# Antibody Fv substitutions against a bacterial DUF1330 domain-containing protein

Target, a bacterial DUF1330 domain-containing protein: MPKVLFSMTYVIDPEHLDEYREVVRRLKGIYAEEGIEYHVFEGKNHEFTELTIYPSKEEFDSSEDRLLERNDYSDYIERINRMARDVRYQTLHEIEL

Starting Fv, numbered sequentially along each chain: VH: QVQLVQSGAEVKKPGSSVKVSCKASGGNKIYRVISWVRQAPGQGLEWMGWILPYYGITNYAQKFQGRVIITADESSNTAYMELNSLKSEDTAVYYCAKARISADWLIFGRGSLTIDIWGQGTMVTVSS VL: DIVLTQTPLSLPVSLGDQASISCRSSQSVDPYDLFTNLHWYLQKPGQSPKLLIYKISLRASGVPDRFSGSGSGTDFTLKISRVEAEDLGVYFCSQADSNLRVTFGAGTKLELK

Backbone model:
Amino acid sequence: MPKVLFSMTYVIDPEHLDEYREVVRRLKGIYAEEGIEYHVFEGKNHEFTELTIYPSKEEFDSSEDRLLERNDYSDYIERINRMARDVRYQTLHEIEL
Amino acid sequence: QVQLVQSGAEVKKPGSSVKVSCKASGGNKIYRVISWVRQAPGQGLEWMGWILPYYGITNYAQKFQGRVIITADESSNTAYMELNSLKSEDTAVYYCAKARISADWLIFGRGSLTIDIWGQGTMVTVSS
Amino acid sequence: DIVLTQTPLSLPVSLGDQASISCRSSQSVDPYDLFTNLHWYLQKPGQSPKLLIYKISLRASGVPDRFSGSGSGTDFTLKISRVEAEDLGVYFCSQADSNLRVTFGAGTKLELK
């Protein structure tokens, strides 16, 4: 089944970096529990890219439903939304090879 | 378990207003949306609007813009729908319903909304 | 506003039949869009609506696997593989636009012959 990749790219101001790193560390734990591949990359000027990779579109859809009902997950997402600037995203579908 | 309990039935005269309450228990509080949907006797479902209380964001169906006011009191976990300038065609059962909104919509303007748990309904009758 | 057209408006069946209900949307679903906003509800007589299928094909909690949803583009289908008495009622599709304003279809009444 084709995998689905969702990426978010944003800037975190220096006063938020310590909190941001703790939040993404906690999110990594949650995604691991859910079987979702999660990576966070840093570029120049504190620009970060989060990648989540789902086994299928159906897993993306069902995981979204489950995750947003978790209070811990929702708190971490809200904290990133408060800290992040210049947010952009991309959605990609795995091609058959 | 999420439960929604609505205020009791109302009989109103044309030109008046009605305010229906909806008390929620349980569920996530940040991305919880309370939506209002009505159903005239023997008719289908008609979406009226929703509120996302954590952020204070409301969204109204165009048909009801200017007549409906949706509010929330987070201290009591209660949402309200007020419909003004009532007409006989406003006779309907009014439902509140819990929905979840994707966090991504708040950031990108892209997301999902799933209405899943419905209240018991409040009959509002508008008659002379 | 999105317009959802359901067909048929009334669907007479015998218990044990397969049933198929169509929902056509005025707004095409982009196959590259991860955010799906098409859902199905069942309203039994005298009851509030209940979520049945969400995001085209996912069954809500407690919904038996005889219910399935499918579709793409503008055309969506709810199927019941073997109708039981508890399945009788009115089925509504819904869709939300990019501002998450919701539209319901007119409903399909599933009823005994």

Nothing here is measured in the lab: all structures are predicted, and each effect is judged from the modelled interface.

## Heavy-chain Y54S and S112L

With heavy-chain Y54S in CDR-H2 and S112L in CDR-H3, the mutant is expected to be a much weaker binder than the starting parent. In the parent, heavy-chain Y54 rests against target E78, and S112 hydrogen-bonds to target E64. Serine lacks the ring and leucine lacks the hydroxyl, so either loss could matter. The mutant cannot be placed reliably, and neither substitution is kept.

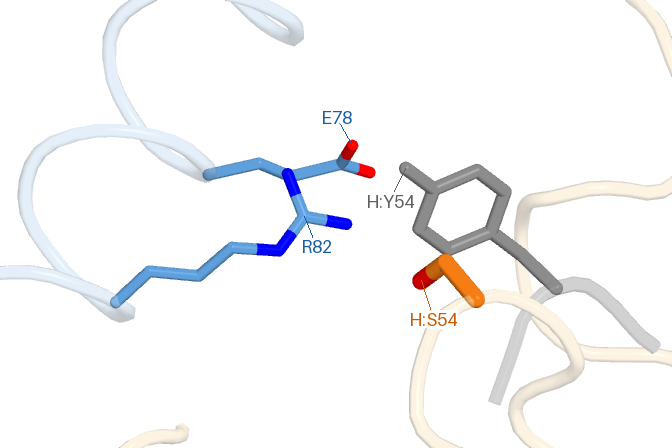
Heavy-chain Y54S near target E78 and R82, with the old side chain gray, the new one orange and target residues blue. The close-ups each come from a single predicted structure, whose polar contacts are dashed; the text counts only contacts that most of the models share.

## Heavy-chain Y31F and I107L

Heavy-chain Y31F in CDR-H1, paired with I107L in CDR-H3, is expected to give a stronger binder. The tyrosine touches target L68 and S74 and hydrogen-bonds to N81 and the E78 backbone. Phenylalanine gives up those bonds but extends the packing to I77 and E78, suggesting that this helical surface suits a nonpolar ring. Heavy-chain L107 meets target N81 and V87, just as isoleucine does. The credit cannot be divided, and both substitutions enter the parent.

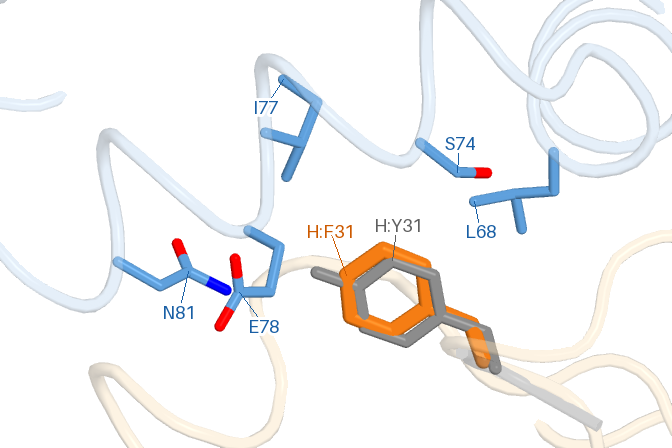
Heavy-chain Y31F with target L68, S74, I77, E78 and N81.

## Heavy-chain L107I and F108I

Combining heavy-chain L107I and F108I in CDR-H3 is expected to leave binding about the same. Isoleucine 107 adds target M8, I77 and I80 to its contacts, while the smaller side chain at 108 keeps F6, M8 and Y89 but loses V87. Elsewhere, heavy-chain Y55 gains a hydrogen bond to target E78, and heavy-chain K98 loses its salt bridge to E69. Gains and losses may cancel. The parent stays.

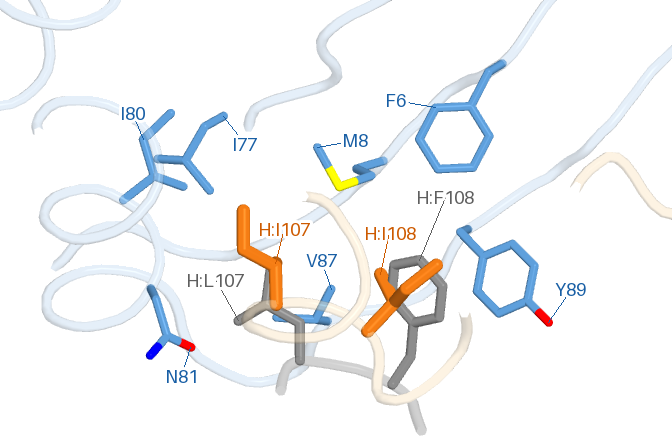
Heavy-chain L107I and F108I among target F6, M8, I77, I80, N81, V87 and Y89.

## Light-chain L58S

Light-chain L58S, in CDR-L2, is expected to make a far weaker binder. The leucine lies across target E58, D61 and S62 on a helix. Even polar residues offer carbon surface for packing, and serine is probably too short to cover it. No dependable pose emerges for the mutant, and leucine is retained.

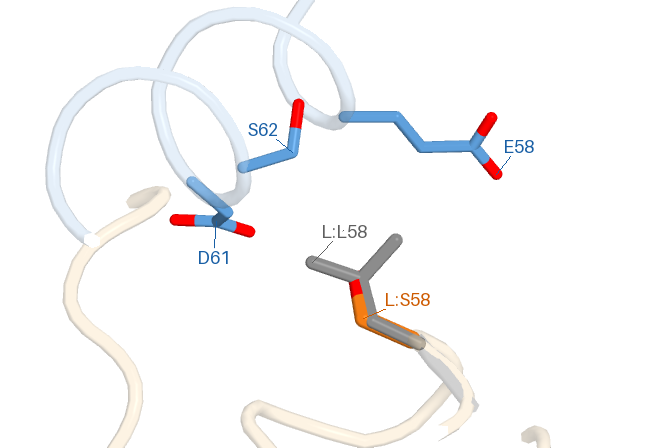
Light-chain L58S laid onto the parent's pose, beside target E58, D61 and S62.

## Heavy-chain D104Y

The CDR-H3 mutant heavy-chain D104Y is expected to be a stronger binder. Aspartate only grazes target F6 and M8, whereas tyrosine settles against both. An aromatic ring plausibly suits these hydrophobic strand residues better than a carboxylate, which is costly to strip of water and, in the starting design, sits near acidic target E64. This mutant becomes the parent.

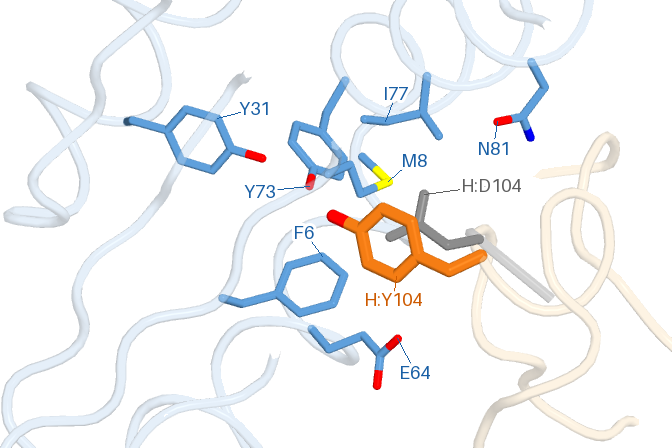
Heavy-chain D104Y with target F6, M8, Y31, E64, Y73, I77 and N81.

## Heavy-chain G27S

No real change in binding is expected from heavy-chain G27S in CDR-H1. Glycine brushes target E69, and serine brushes N71 instead, while neighbouring heavy-chain N28 loses its hydrogen bond to N71. The position appears peripheral, and the parent keeps glycine.

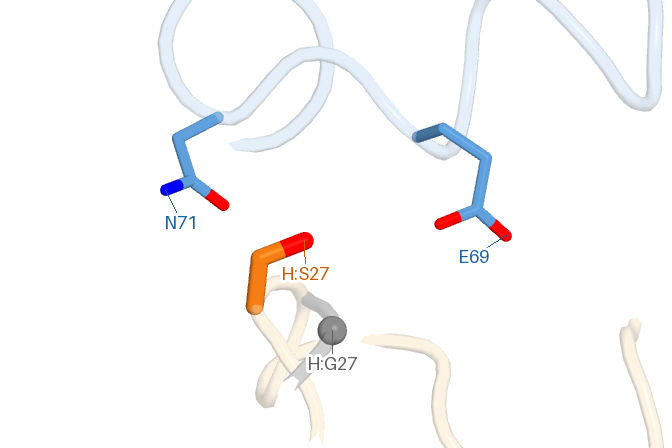
Heavy-chain G27S near target E69 and N71.

## Heavy-chain L107E and light-chain F35M

Heavy-chain L107E in CDR-H3 and light-chain F35M in CDR-L1 together yield what is expected to be a much weaker binder. The leucine's contacts with target N81 and V87 disappear, as do the phenylalanine's with F6 and F60, and neither replacement holds a stable contact. Heavy-chain F108 also leaves target F6 and M8. A charge beside valine and the loss of aromatic packing are both plausible causes. The pair is dropped.

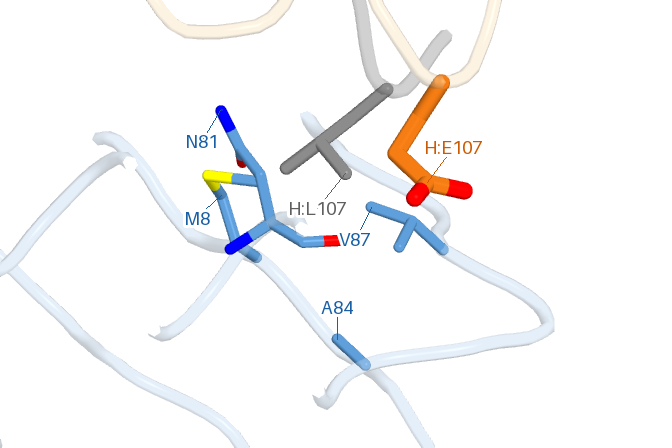
Heavy-chain L107E with target M8, N81, A84 and V87.

## Heavy-chain Y104F

With heavy-chain Y104F in CDR-H3, the mutant is expected to bind about as well as the parent. Phenylalanine preserves the packing on target F6 and M8 and also reaches I77. The advantage over aspartate therefore seems to come from the ring, with little owed to the hydroxyl. Tyrosine remains.

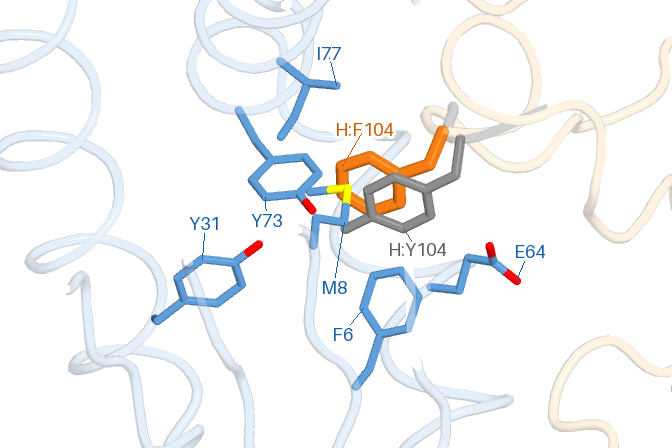
Heavy-chain Y104F with target F6, M8, Y31, E64, Y73 and I77.

## Heavy-chain R100K and A103P

A stronger binder is expected from heavy-chain R100K and A103P, both in CDR-H3. Arginine forms a salt bridge with target D65; lysine bridges both D65 and E69, hydrogen-bonds to the D65 backbone and leans on L68 and E69. Proline keeps alanine's contact with target I77 and its backbone hydrogen bond to N81, adds L68, and may stiffen the loop. Light-chain K55 meanwhile loses its bonds to target D65 and the D61 backbone. Either substitution could drive the gain, and both are carried forward.

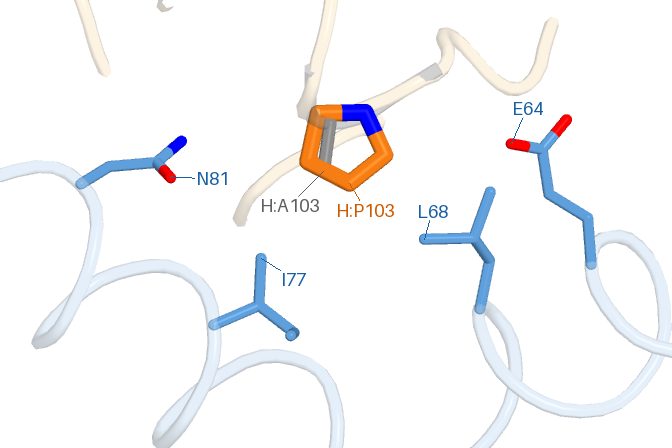
Heavy-chain A103P with target E64, L68, I77 and N81.

## Light-chain K55Q

Light-chain K55Q in CDR-L2 is expected to produce a weaker binder. Glutamine still touches target D61 but cannot form lysine's salt bridge to E64. Heavy-chain S112 picks up a hydrogen bond to E64, and light-chain Y32 loses its backbone bond to target T91. This acidic helix seems to prefer a positive charge here, so lysine stays.

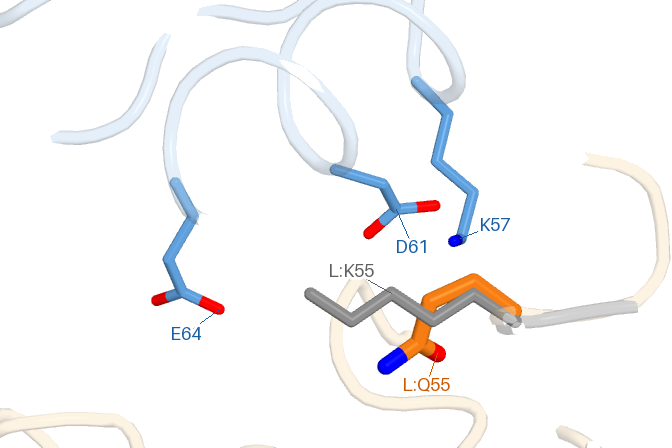
Light-chain K55Q beside target K57, D61 and E64.

## Heavy-chain P103N and L106M

The mutant carrying heavy-chain P103N and L106M in CDR-H3 is expected to be a weaker binder. Asparagine keeps target I77 and hydrogen-bonds to Y73, but loses proline's packing on L68 and backbone bond to N81. Heavy-chain K100 also loses its bond to the target D65 backbone. Both side chains at 106 merely skim target N81, so position 103 is the likelier cause, though it is not isolated. The parent is unchanged.

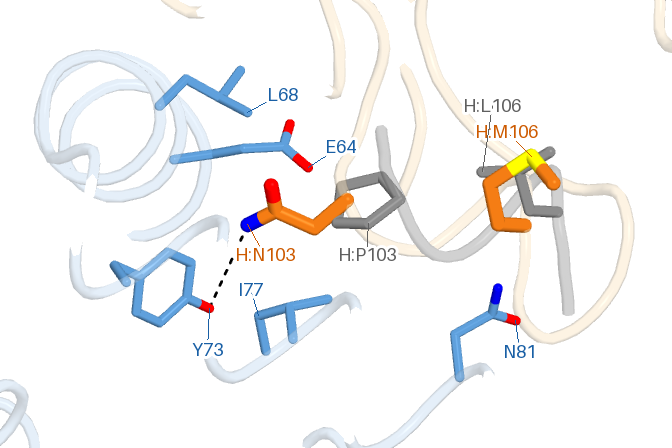
Heavy-chain P103N and L106M with target E64, L68, Y73, I77 and N81.

## Heavy-chain Y54N

Binding is expected to hold steady with heavy-chain Y54N in CDR-H2. Asparagine replaces the ring's packing on target E78 with a hydrogen bond, and adjacent heavy-chain Y55 now also engages E78. A ring at 54 thus appears dispensable when other contacts compensate. The parent keeps tyrosine.

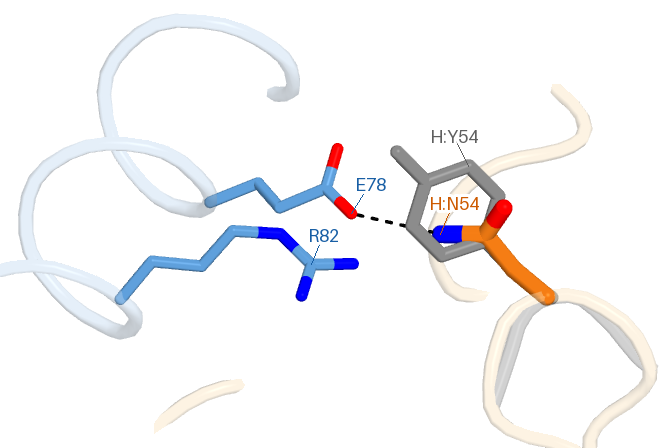
Heavy-chain Y54N near target E78 and R82.

## Heavy-chain Y54E and light-chain F35N

Heavy-chain Y54E in CDR-H2 with light-chain F35N in CDR-L1 is expected to make a weaker binder. Glutamate loses touch with target E78, perhaps through charge repulsion. Asparagine abandons target F6 and F60, and heavy-chain F108 again comes off F6. Both mutants that replace light-chain F35 fare poorly, which hints that its ring matters, but each carries a second substitution. Neither change is adopted.

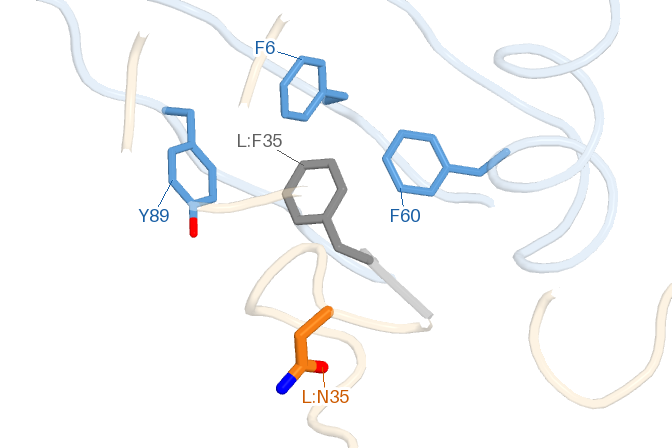
Light-chain F35N with target F6, F60 and Y89.

## Heavy-chain K100L

Heavy-chain K100L in CDR-H3 is expected to bind on a par with the parent. Leucine retains the packing on target L68 and E69 while giving up both salt bridges and the backbone hydrogen bond. Light-chain K55 regains its bonds to target D65 and the D61 backbone, possibly making up the difference. Charge at 100 looks optional, although lysine is kept.

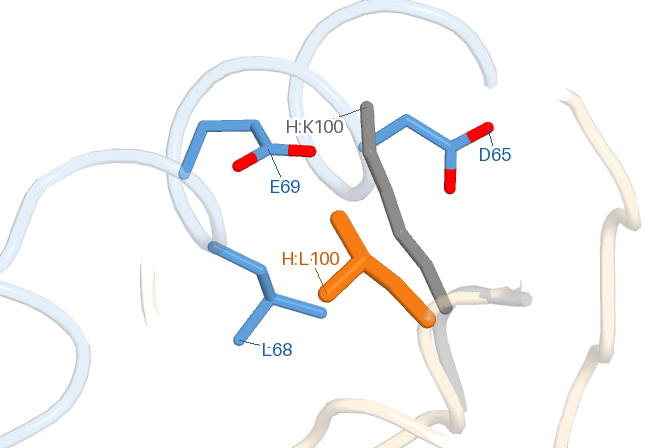
Heavy-chain K100L with target D65, L68 and E69.

## Heavy-chain F31E and P103L

With heavy-chain F31E in CDR-H1 and P103L in CDR-H3, a weaker binder is expected. Glutamate keeps target L68 and hydrogen-bonds to S74, but loses I77 and E78 and brings negative charge to an acidic surface. Leucine covers target L68, S74 and I77 yet lacks the backbone bond to N81. As with asparagine at 103, heavy-chain K100 loses its bond to the target D65 backbone, suggesting that proline helps shape the loop. The two effects cannot be separated, and the parent stands.

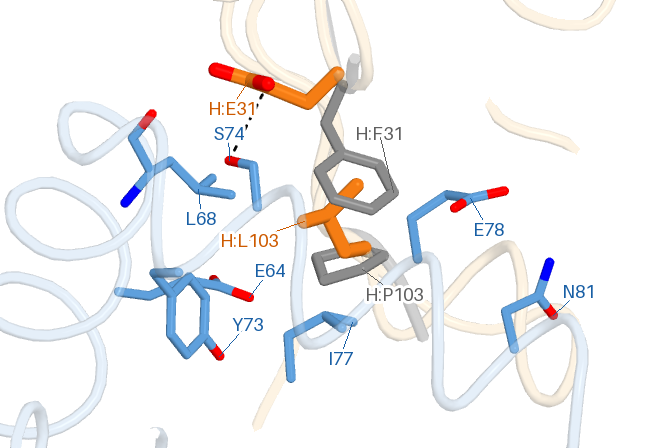
Heavy-chain P103L and F31E among target E64, L68, Y73, S74, I77, E78 and N81.

## Light-chain Y32Q

Light-chain Y32Q in CDR-L1 is expected to be neither a stronger nor a weaker binder. Glutamine still lies against target H93 and hydrogen-bonds to it, while the backbone bond to T91 disappears. The exchange seems roughly even, and tyrosine is retained.

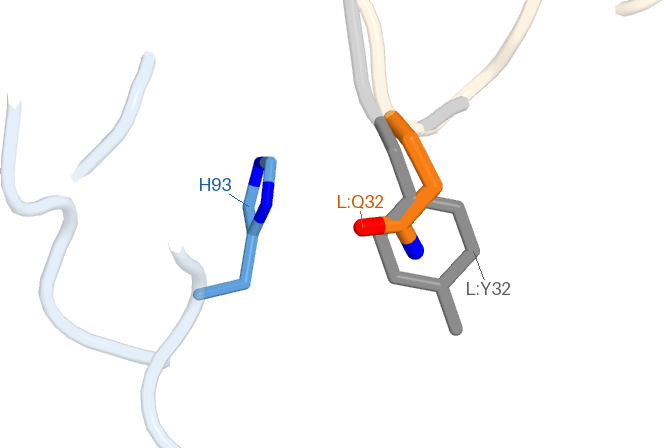
Light-chain Y32Q beside target H93.

## Light-chain L34F and L58K

The mutant with light-chain L34F in CDR-L1 and L58K in CDR-L2 is expected to be a weaker binder. Phenylalanine keeps leucine's contacts with target V4, F6, K57, F60 and T91 and adds L5 and H93, so lost packing at 34 does not explain the result. Lysine trades packing on target E58, D61 and S62 for a hydrogen bond to S62, and the D65 salt bridge passes from heavy-chain K100 to light-chain K55. Given L58S, position 58 is the likelier cause, though crowding at 34 remains possible. Both leucines stay.

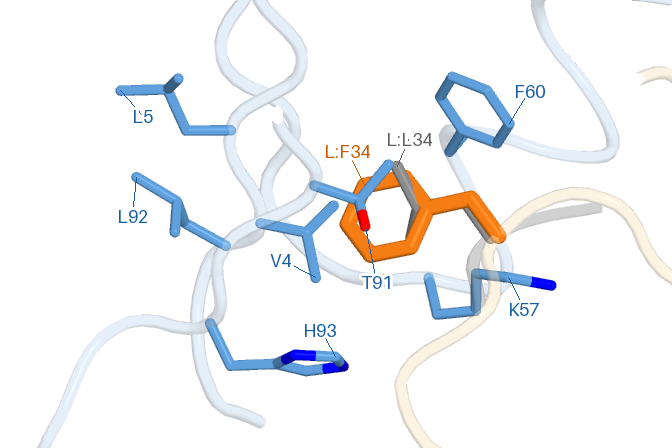
Light-chain L34F with target V4, L5, K57, F60, T91, L92 and H93.

## The resulting design and what the target wants

The best design carries heavy-chain Y31F, R100K, A103P, D104Y and I107L. It has a confidently predicted interface and is expected to be a far stronger binder than the starting Fv.

Final sequence: VH: QVQLVQSGAEVKKPGSSVKVSCKASGGNKIFRVISWVRQAPGQGLEWMGWILPYYGITNYAQKFQGRVIITADESSNTAYMELNSLKSEDTAVYYCAKAKISPYWLLFGRGSLTIDIWGQGTMVTVSS VL: DIVLTQTPLSLPVSLGDQASISCRSSQSVDPYDLFTNLHWYLQKPGQSPKLLIYKISLRASGVPDRFSGSGSGTDFTLKISRVEAEDLGVYFCSQADSNLRVTFGAGTKLELK

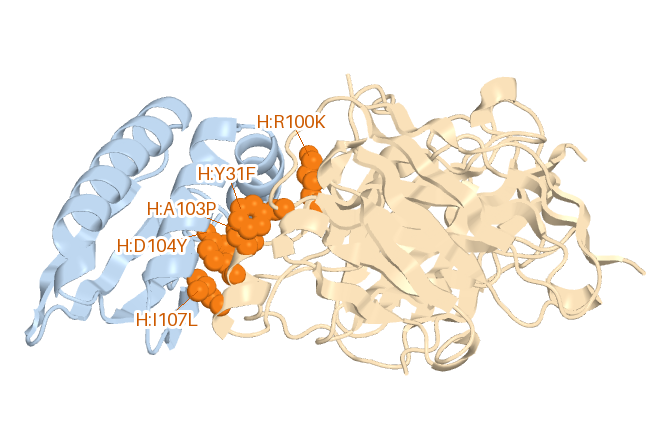
The whole final complex, with the target pale blue, the binder pale orange and side chains that differ from the start as orange spheres.

The predictions favor hydrophobic cover over target F6, M8, F60, V87 and Y89. The clearest case is an aromatic ring at heavy-chain 104, either tyrosine or phenylalanine. Heavy-chain 107 and 108 and light-chain L34 and F35 complete this patch with nonpolar side chains. On target L68 and I77, heavy-chain F31 and P103 are favored, although the evidence comes from paired substitutions.

Along the acidic helix, the predictions favor a positive charge at light-chain 55 for target E64 and leucine at light-chain 58 over E58, D61 and S62. Heavy-chain 100 accepts lysine or leucine, both of which reach target L68 and E69. Heavy-chain 27 and 54 and light-chain 32 each tolerate a neutral polar replacement, though serine at 54 appears only in a much weaker double mutant.

The predictions argue against shrinking light-chain L58, neutralizing light-chain K55 or placing aspartate at heavy-chain 104. With less certainty, they also disfavor glutamate at heavy-chain 31, 54 or 107 and replacement of heavy-chain P103 or light-chain F35.